Substitutions in a minibinder directed at a DUF3168 protein

The target was a DUF3168 domain-containing protein from Sphingomonadales, and the sequence used may represent one domain of it. Its site lay along a β-strand, between a helix on one side and arginines of the sheet on the other. The binder was an 80-residue miniprotein. Every structure and effect on binding described here was predicted by computation, not measured.

Target sequence: MSDAAQTVRTALVAALQGEPVLDGVAVYGADAPAGVLPRIEVGEPASSDWSTKSWQGRELRTAIVVRVAGGQSDRLAAMRAAAEQAGETLGRDLPGWRVVSALFLRSRTVEQKGIRALVVEHRIRVMEVA

Starting binder sequence: SALEALVEELKSRLKAELDELKKEFGVSADIEFELDEDGGYLIKVKINNPVEEKKEKKFYDKVEDLIDEAARELEEALSQ

Modelled complex:
Amino acid sequence: MSDAAQTVRTALVAALQGEPVLDGVAVYGADAPAGVLPRIEVGEPASSDWSTKSWQGRELRTAIVVRVAGGQSDRLAAMRAAAEQAGETLGRDLPGWRVVSALFLRSRTVEQKGIRALVVEHRIRVMEVA
Amino acid sequence: SALEALVEELKSRLKAELDELKKEFGVSADIEFELDEDGGYLIKVKINNPVEEKKEKKFYDKVEDLIDEAARELEEALSQ
Repeated sequence: MSDAAQTVRTALVAALQGEPVLDGVAVYGADAPAGVLPRIEVGEPASSDWSTKSWQGRELRTAIVVRVAGGQSDRLAAMRAAAEQAGETLGRDLPGWRVVSALFLRSRTVEQKGIRALVVEHRIRVMEVA
Repeated sequence: SALEALVEELKSRLKAELDELKKEFGVSADIEFELDEDGGYLIKVKINNPVEEKKEKKFYDKVEDLIDEAARELEEALSQ
């Protein structure tokens, strides 16, 4: 049984994998292999209760990590845009859940020794559907 | 209906609030706000241009608050 976090993670990976602008960019969720660049990784979302009086809901905080070799700013810009827009491209109807809201929160660049990482955070709220 | 009127009022208020944020932050945003027949809903905000890095947290915190206030009002009405 997929919980909301794994369901949304899987959907985000599929949405990013479907983006033509990301041709040649590896997109991973769980089980990401080492060493491939450029890449995007969808982390395990942090999950908290967001139920109403009427239905069960979850609030998910997601981290999408974009990694490129240093000096590849043209690839980074396109990858950043796709990661920041992932909530907008996420389908509404997911297995067992329906998206109620999706909001890009922030992105941060972290740079270490020839590798740039961009951490893109989203808040996604879903309701359980029967 | 009263729920449809509330949704239109909430859309209008969200648009006005986002216009105020545009004045403060220089950021244009659009709203997707839909009420489903089964009582579910969708609220998404599309940000059309980058936010200055120094102001990003403050801007998105405000957008989050606006979405949450609209959601709270809609959920109150749906539970009546």

Initially, the binder's second strand paired with the target's backbone at Val100, while its second helix rested on target Leu103 and Phe104. Acidic binder residues met target Arg61, Arg92, Arg98, Arg123 and Arg125. Each round altered the current lead, the best design up to that point, and was judged against it.

1. The substitution E56W ranked far worse than the starting design. Glu56, in the binder's second helix, had only grazed target Phe104 and Ser107, and with tryptophan no reliable complex was predicted. The bulky indole may not have fitted, although such faint original contacts explain little.

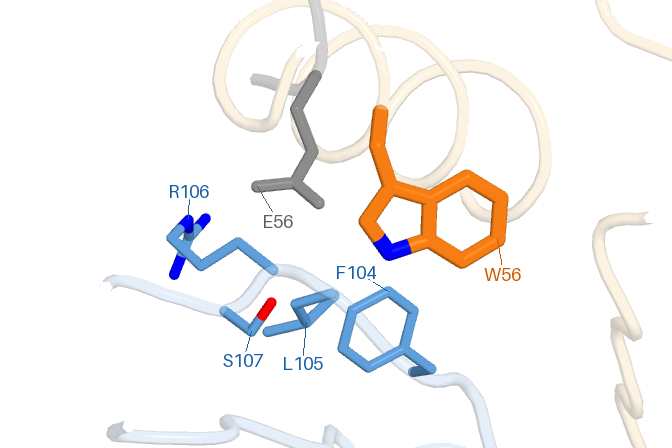
E56W laid onto the earlier pose near target Phe104, Leu105, Arg106 and Ser107, with the old side chain gray, the new one orange and target residues blue. These views use one predicted model apiece and draw its polar contacts as dashes; the discussion ignores those that don't recur across predictions.

2. Combining L6I, D36T, P50K and Q80S was strongly disfavored by the calculation, which found no dependable pose. Of these binder positions, only Asp36 in the first strand had steadily contacted the target, forming salt bridges with Arg92 and Arg98. Threonine cannot supply that charge, but the other substitutions might equally have disturbed the binder's fold.

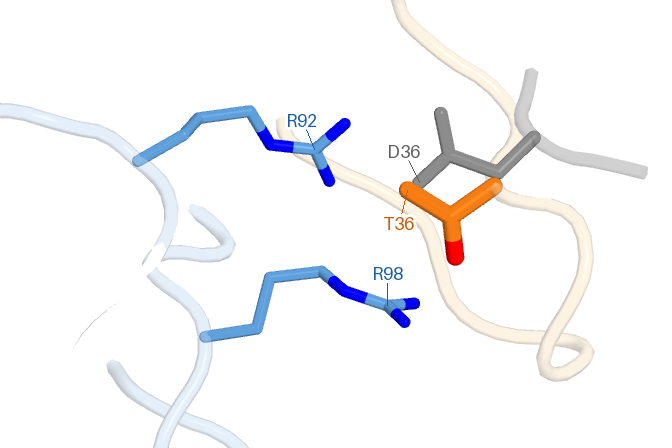
D36T laid onto the earlier pose beside target Arg92 and Arg98.

3. V45A ranked better and became the current lead. Val45, in the binder's second strand, had scarcely reached target Glu88, whereas alanine made backbone hydrogen bonds with target Ala102 and Phe104. The pose shifted, bringing binder Leu42 onto target Val100 and binder Ile43 onto target Ser101, while salt bridges to target Arg98 and Arg61 were lost. The smaller side chain probably let the strands approach and pair over a longer stretch.

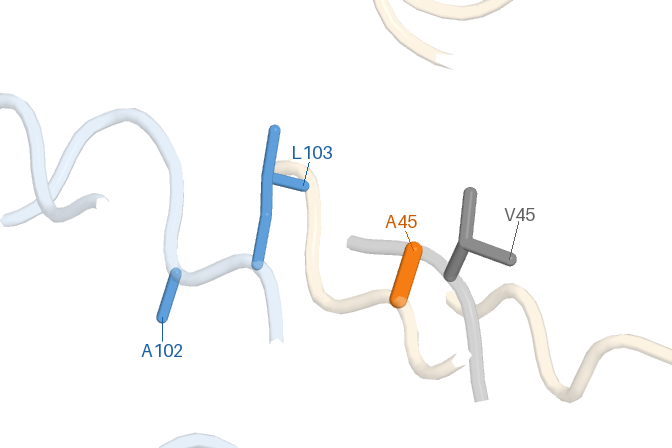
V45A with target Ala102 and Leu103.

4. With K44M, the design was expected to be a much weaker binder. Lys44, on the binder's pairing strand, had lain against target Glu88 and hydrogen-bonded to the backbone of Glu88 and Leu90; methionine gave no trustworthy pose. Methionine has similar reach but no ammonium group, suggesting that the lysine's charged tip was needed by the carbonyls at the end of the target helix.

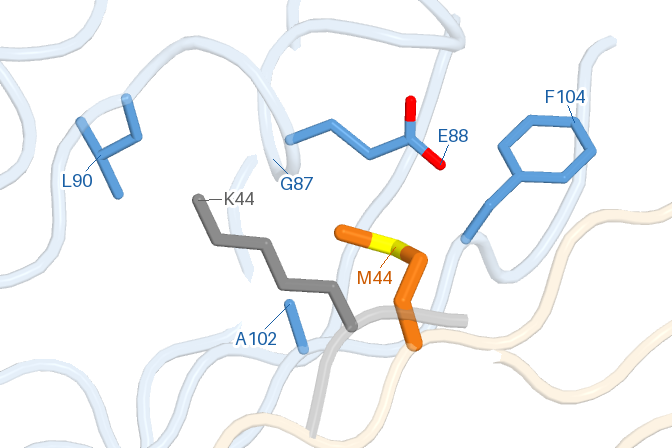
K44M among target Gly87, Glu88, Leu90, Ala102 and Phe104.

5. A variant carrying E34Q, Y41I, K46F and I47F scored far below the current lead and could not be placed with confidence. Binder Glu34 and Lys46 had formed salt bridges with target Arg92 and Glu84, respectively, and both were neutralized. Binder Tyr41 had covered target Val100, while binder Ile47 had brushed target Phe104. Lost charge pairing was plausible, but no single cause could be isolated.

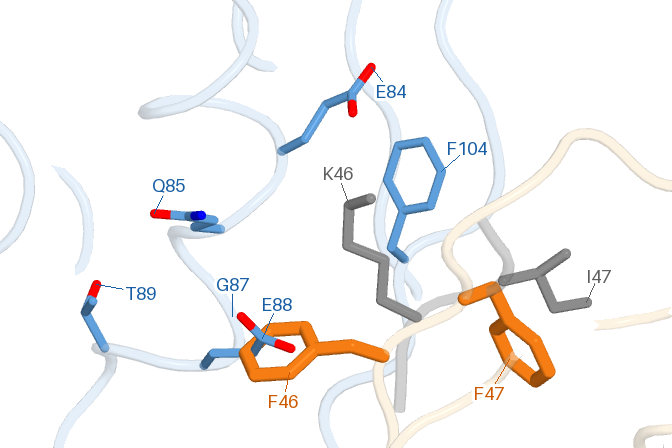
K46F and I47F laid onto the earlier pose near target Glu84, Glu88 and Phe104.

6. Together, Y41F, L42Q, E53W and E64N underperformed severely in silico, leaving no credible pose. On the binder's strand, Tyr41 lost its hydroxyl, and Leu42, which had rested on target Arg92, Val99 and Val100, became polar. The binder's helix gave up the charges pairing Glu53 with target Arg106 and Glu64 with target Arg123 and Arg125. Either region could have been responsible.

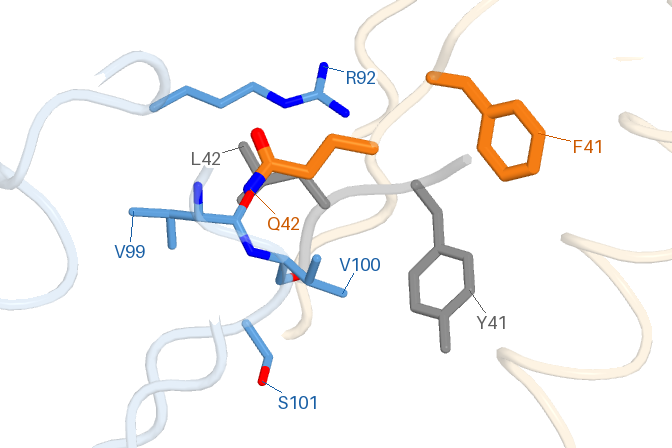
L42Q and Y41F laid onto the earlier pose by target Arg92, Val99, Val100 and Ser101.

7. The calculation favored Y60V, which was carried forward. Tyr60, in the binder's second helix, had lain across target Leu103, Phe104 and Leu105 and hydrogen-bonded to the Phe104 backbone. Valine packed against target Leu103 and Arg123 instead. Meanwhile, binder Ile47 gained a backbone hydrogen bond with target Phe104, and binder Lys44 settled against target Ala102. Extended strand pairing may have compensated for the missing ring.

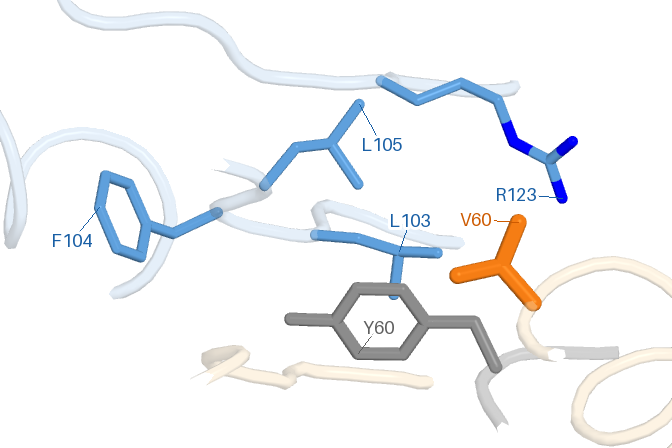
Y60V with target Leu103, Phe104, Leu105 and Arg123.

8. G40A ranked worse and was set aside. Gly40, early in the binder's second strand, had hardly met target Arg92, whereas alanine formed a backbone hydrogen bond with it. The pose shifted, however: binder Tyr41 moved its backbone hydrogen bond from target Arg92 to Arg98, binder Leu42 left Arg92, and binder Lys44 lost its bond to the target's Glu88 backbone. In this background, the rearrangement apparently cost more than it gained.

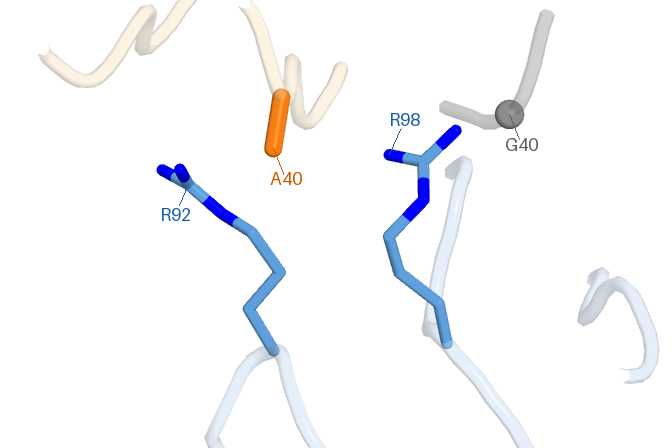
G40A near target Arg92 and Arg98, with the old binder laid onto the new pose.

9. E64Q scored far below the current lead. Glu64, in the binder's second helix, had hydrogen-bonded to target Ser101 and formed salt bridges with target Arg123 and Arg125. Glutamine retains the size and can still hydrogen-bond, yet no reliable complex emerged. This pointed to negative charge as the important property, consistent with the asparagine variant in round 6.

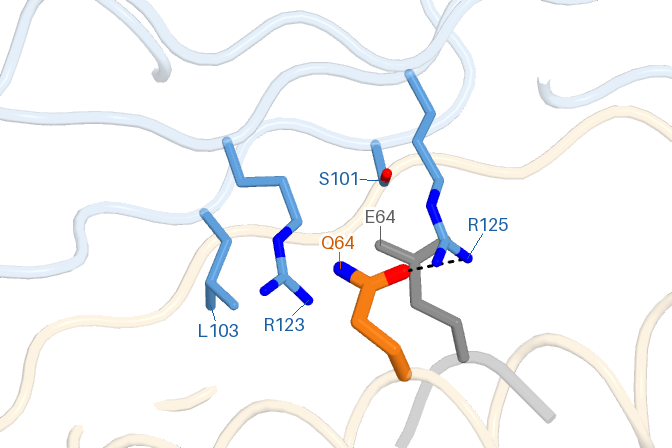
E64Q with target Ser101, Leu103, Arg123 and Arg125.

10. L78I ranked about level with the current lead, which was retained. Neither leucine nor isoleucine, near the end of the binder's second helix, made lasting contact with the target, so this conservative exchange presumably left the interface alone.

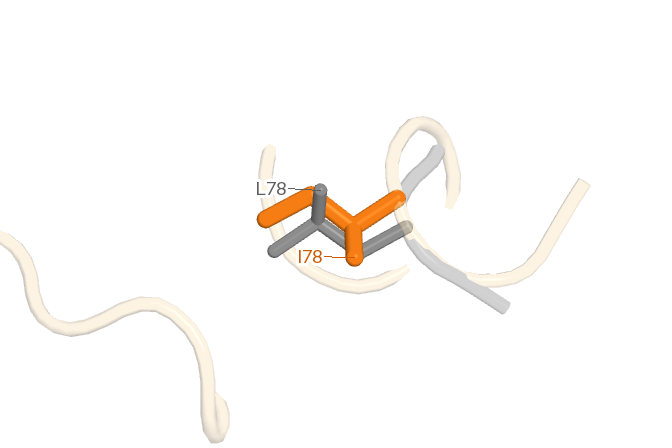
L78I, with no target residue near enough to be drawn.

11. The set G40Y, K44V, K46A and E53Y was predicted to bind far more weakly, with no dependable pose. It removed the groups through which binder Lys44 bonded to the target backbone at Gly87, Glu88 and Leu90, binder Lys46 paired with target Glu84, and binder Glu53 paired with target Arg106. It also placed a ring at binder position 40, by target Arg92. The individual effects were inseparable, although round 4 had already implicated Lys44.

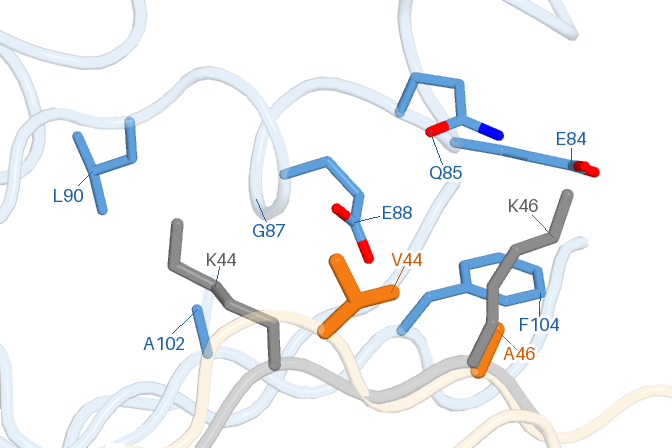
K44V and K46A laid onto the earlier pose near target Glu84, Gly87, Glu88, Leu90 and Phe104.

12. On its own, E53Y also ranked far worse. Glu53, early in the binder's second helix, had packed against target Arg106 and formed a salt bridge with it, despite lying near target Glu121. Tyrosine held no steady contact. As the pose shifted, binder Glu56 left target Leu105 and binder Lys44 lost contact with target Leu90 and Ala102. The salt bridge seemed to have anchored this end of the helix.

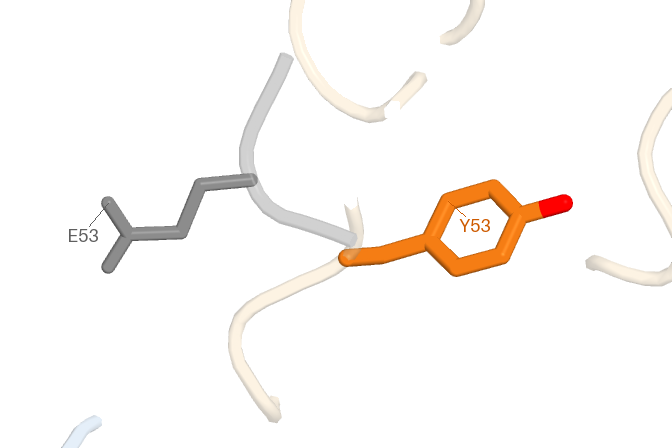
E53Y with the old binder laid onto the new pose and no target residue within drawing range.

13. D61I was heavily disfavored by the calculation. Asp61, in the binder's second helix, had formed salt bridges with target Arg123 and Arg125, and isoleucine yielded no credible pose. Any relief of repulsion from nearby target Glu59 was evidently insufficient. As at binder position 64, the arginines appeared to require an acidic partner.

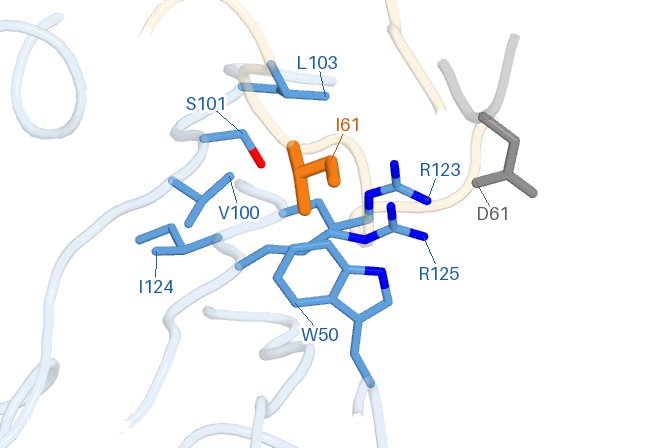
D61I laid onto the earlier pose near target Trp50, Leu103, Arg123 and Arg125.

14. Y41R underperformed the current lead by a wide margin in silico. Tyr41, on the binder's pairing strand, had covered target Val100 and made a backbone hydrogen bond with target Arg92; the arginine variant could not be placed reliably. It probably suited the nonpolar valine poorly and brought positive charge close to target Arg92 and Arg98.

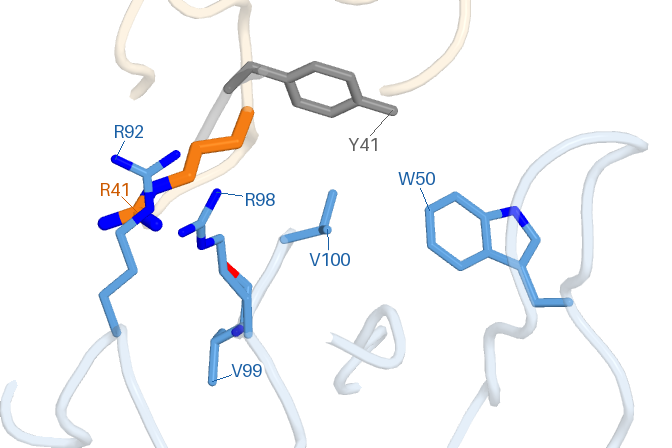
Y41R laid onto the earlier pose among target Trp50, Arg92, Arg98 and Val100.

15. Introducing Y41K, A45L, K46Y and I47L gave a design that ranked far worse. The binder adopted a different pose, in which its Lys41 had no steady contact and its Leu45 lacked alanine's backbone bonds to target Ala102 and Phe104. Binder Tyr46 lay on target Arg92 and Val99 through Ser101, away from Glu84, and binder Leu47 paired with target Val100 instead of Phe104. The strand had slipped out of register, possibly because of bulk at position 45, though this was not tested alone.

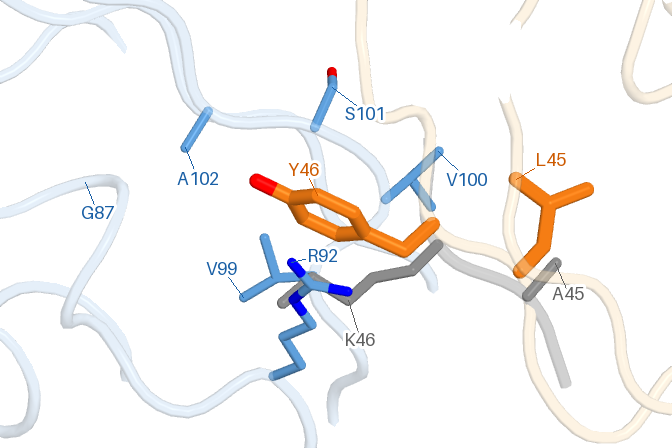
K46Y and A45L near target Arg92, Val99, Val100 and Ser101, with the old binder laid onto the new pose.

16. The I43M variant was expected to be a considerably weaker binder. Methionine preserved the backbone hydrogen bonds from this binder strand position to target Val100 and Ala102, but lost isoleucine's packing on target Ser101. The pose shifted, drawing binder Lys44 off target Leu90 and Ala102, and renewed salt bridges to target Arg98 did not compensate. The β-branched isoleucine may have held the strand more firmly.

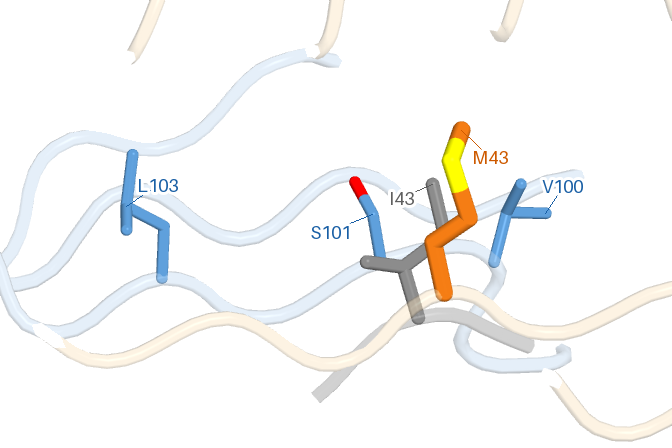
I43M with target Val100, Ser101 and Leu103.

17. G40A, K46R, E52D and V60Y together scored above the current lead and replaced it. Binder Arg46 kept lysine's salt bridge with target Glu84 and its packing on Phe104. The restored binder Tyr60 covered target Leu103 and Leu105 and hydrogen-bonded to the Phe104 backbone. Binder Ala40 only skimmed target Arg92 and Arg98, and Asp52, in a binder loop, made no steady contact. Binder Leu42 regained target Val100, while binder Tyr41 and Ile47 lost their backbone bonds to the target. No substitution could be credited alone, and since alanine at 40 and tyrosine at 60 had each fared worse earlier, context probably mattered.

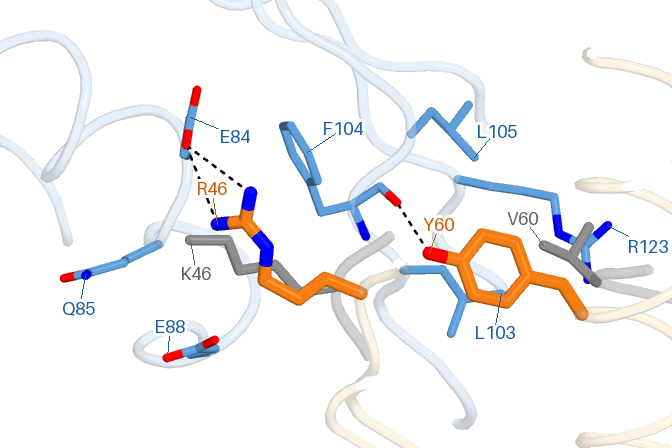
V60Y and K46R with target Glu84, Glu88, Leu103, Phe104 and Leu105.

18. Y41W ranked far below the new lead. Tryptophan at this binder strand position rested on target Val100, just as tyrosine had, so the contacts did not explain the decline. An aromatic ring alone was evidently not enough.

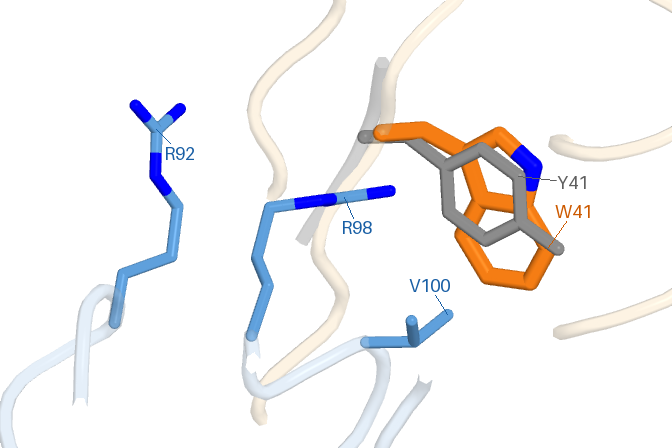
Y41W with target Arg92, Arg98 and Val100.

19. The calculation strongly disfavored E53V. Valine lost the packing and salt bridge that binder Glu53 had made with target Arg106. Along the same binder helix, Glu56 left target Leu105 and Asp61 lost its salt bridge with target Arg123, although binder Arg46 gained one with target Glu88. Because both tyrosine and the smaller valine fared badly here, the missing carboxylate was a likelier cause than size.

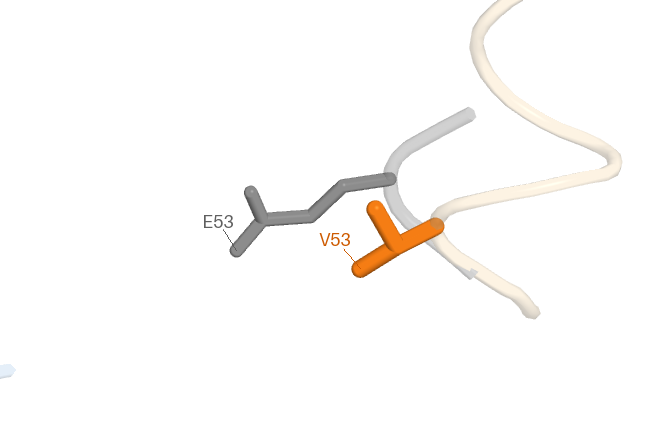
E53V with the old binder laid onto the new pose and no target residue close enough to show.

The best design overall came from round 17. It carried G40A, V45A, K46R and E52D, with position 60 returned to tyrosine. It ranked far better than the starting design, and its interface was predicted with confidence.

Final binder sequence: SALEALVEELKSRLKAELDELKKEFGVSADIEFELDEDGAYLIKARINNPVDEKKEKKFYDKVEDLIDEAARELEEALSQ

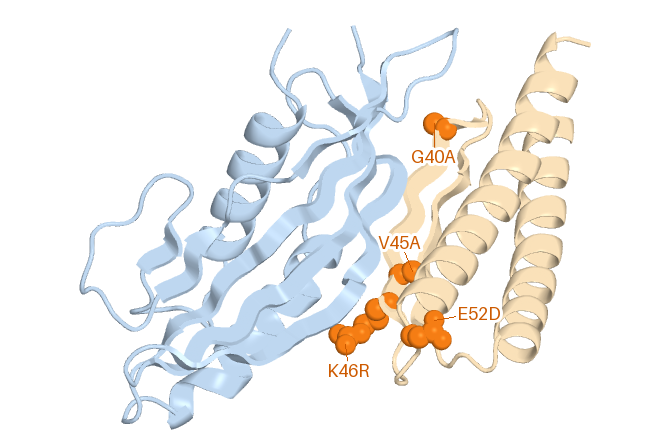
The whole final complex, with the target pale blue, the binder pale orange and side chains that differ from the start shown as orange spheres.

For this target, the predictions favored a binder strand paired with the target backbone at Val100, Ala102 and Phe104, using isoleucine at binder position 43 and a small alanine at 45. They favored tyrosine at 41 over target Val100, and lysine at 44 to reach the target backbone at Glu88 and Leu90. Every lead also kept Leu42 beside them and a basic residue at 46, near target Glu84 and Phe104, though neither was tested alone.

On the binder's helix, the predictions favored acids: Glu53 for target Arg106, and Asp61 and Glu64 for target Arg123 and Arg125. Position 60 accepted valine or tyrosine against target Leu103, depending on context. In the final model, binder Glu56 also met target Leu105 and Arg106, and binder Glu34 and Asp36 paired with target Arg92. The changes to avoid, according to the calculation, were removing the charge at binder position 44, 53, 61 or 64, placing tryptophan at 41 or 56, and using arginine at 41 or methionine at 43.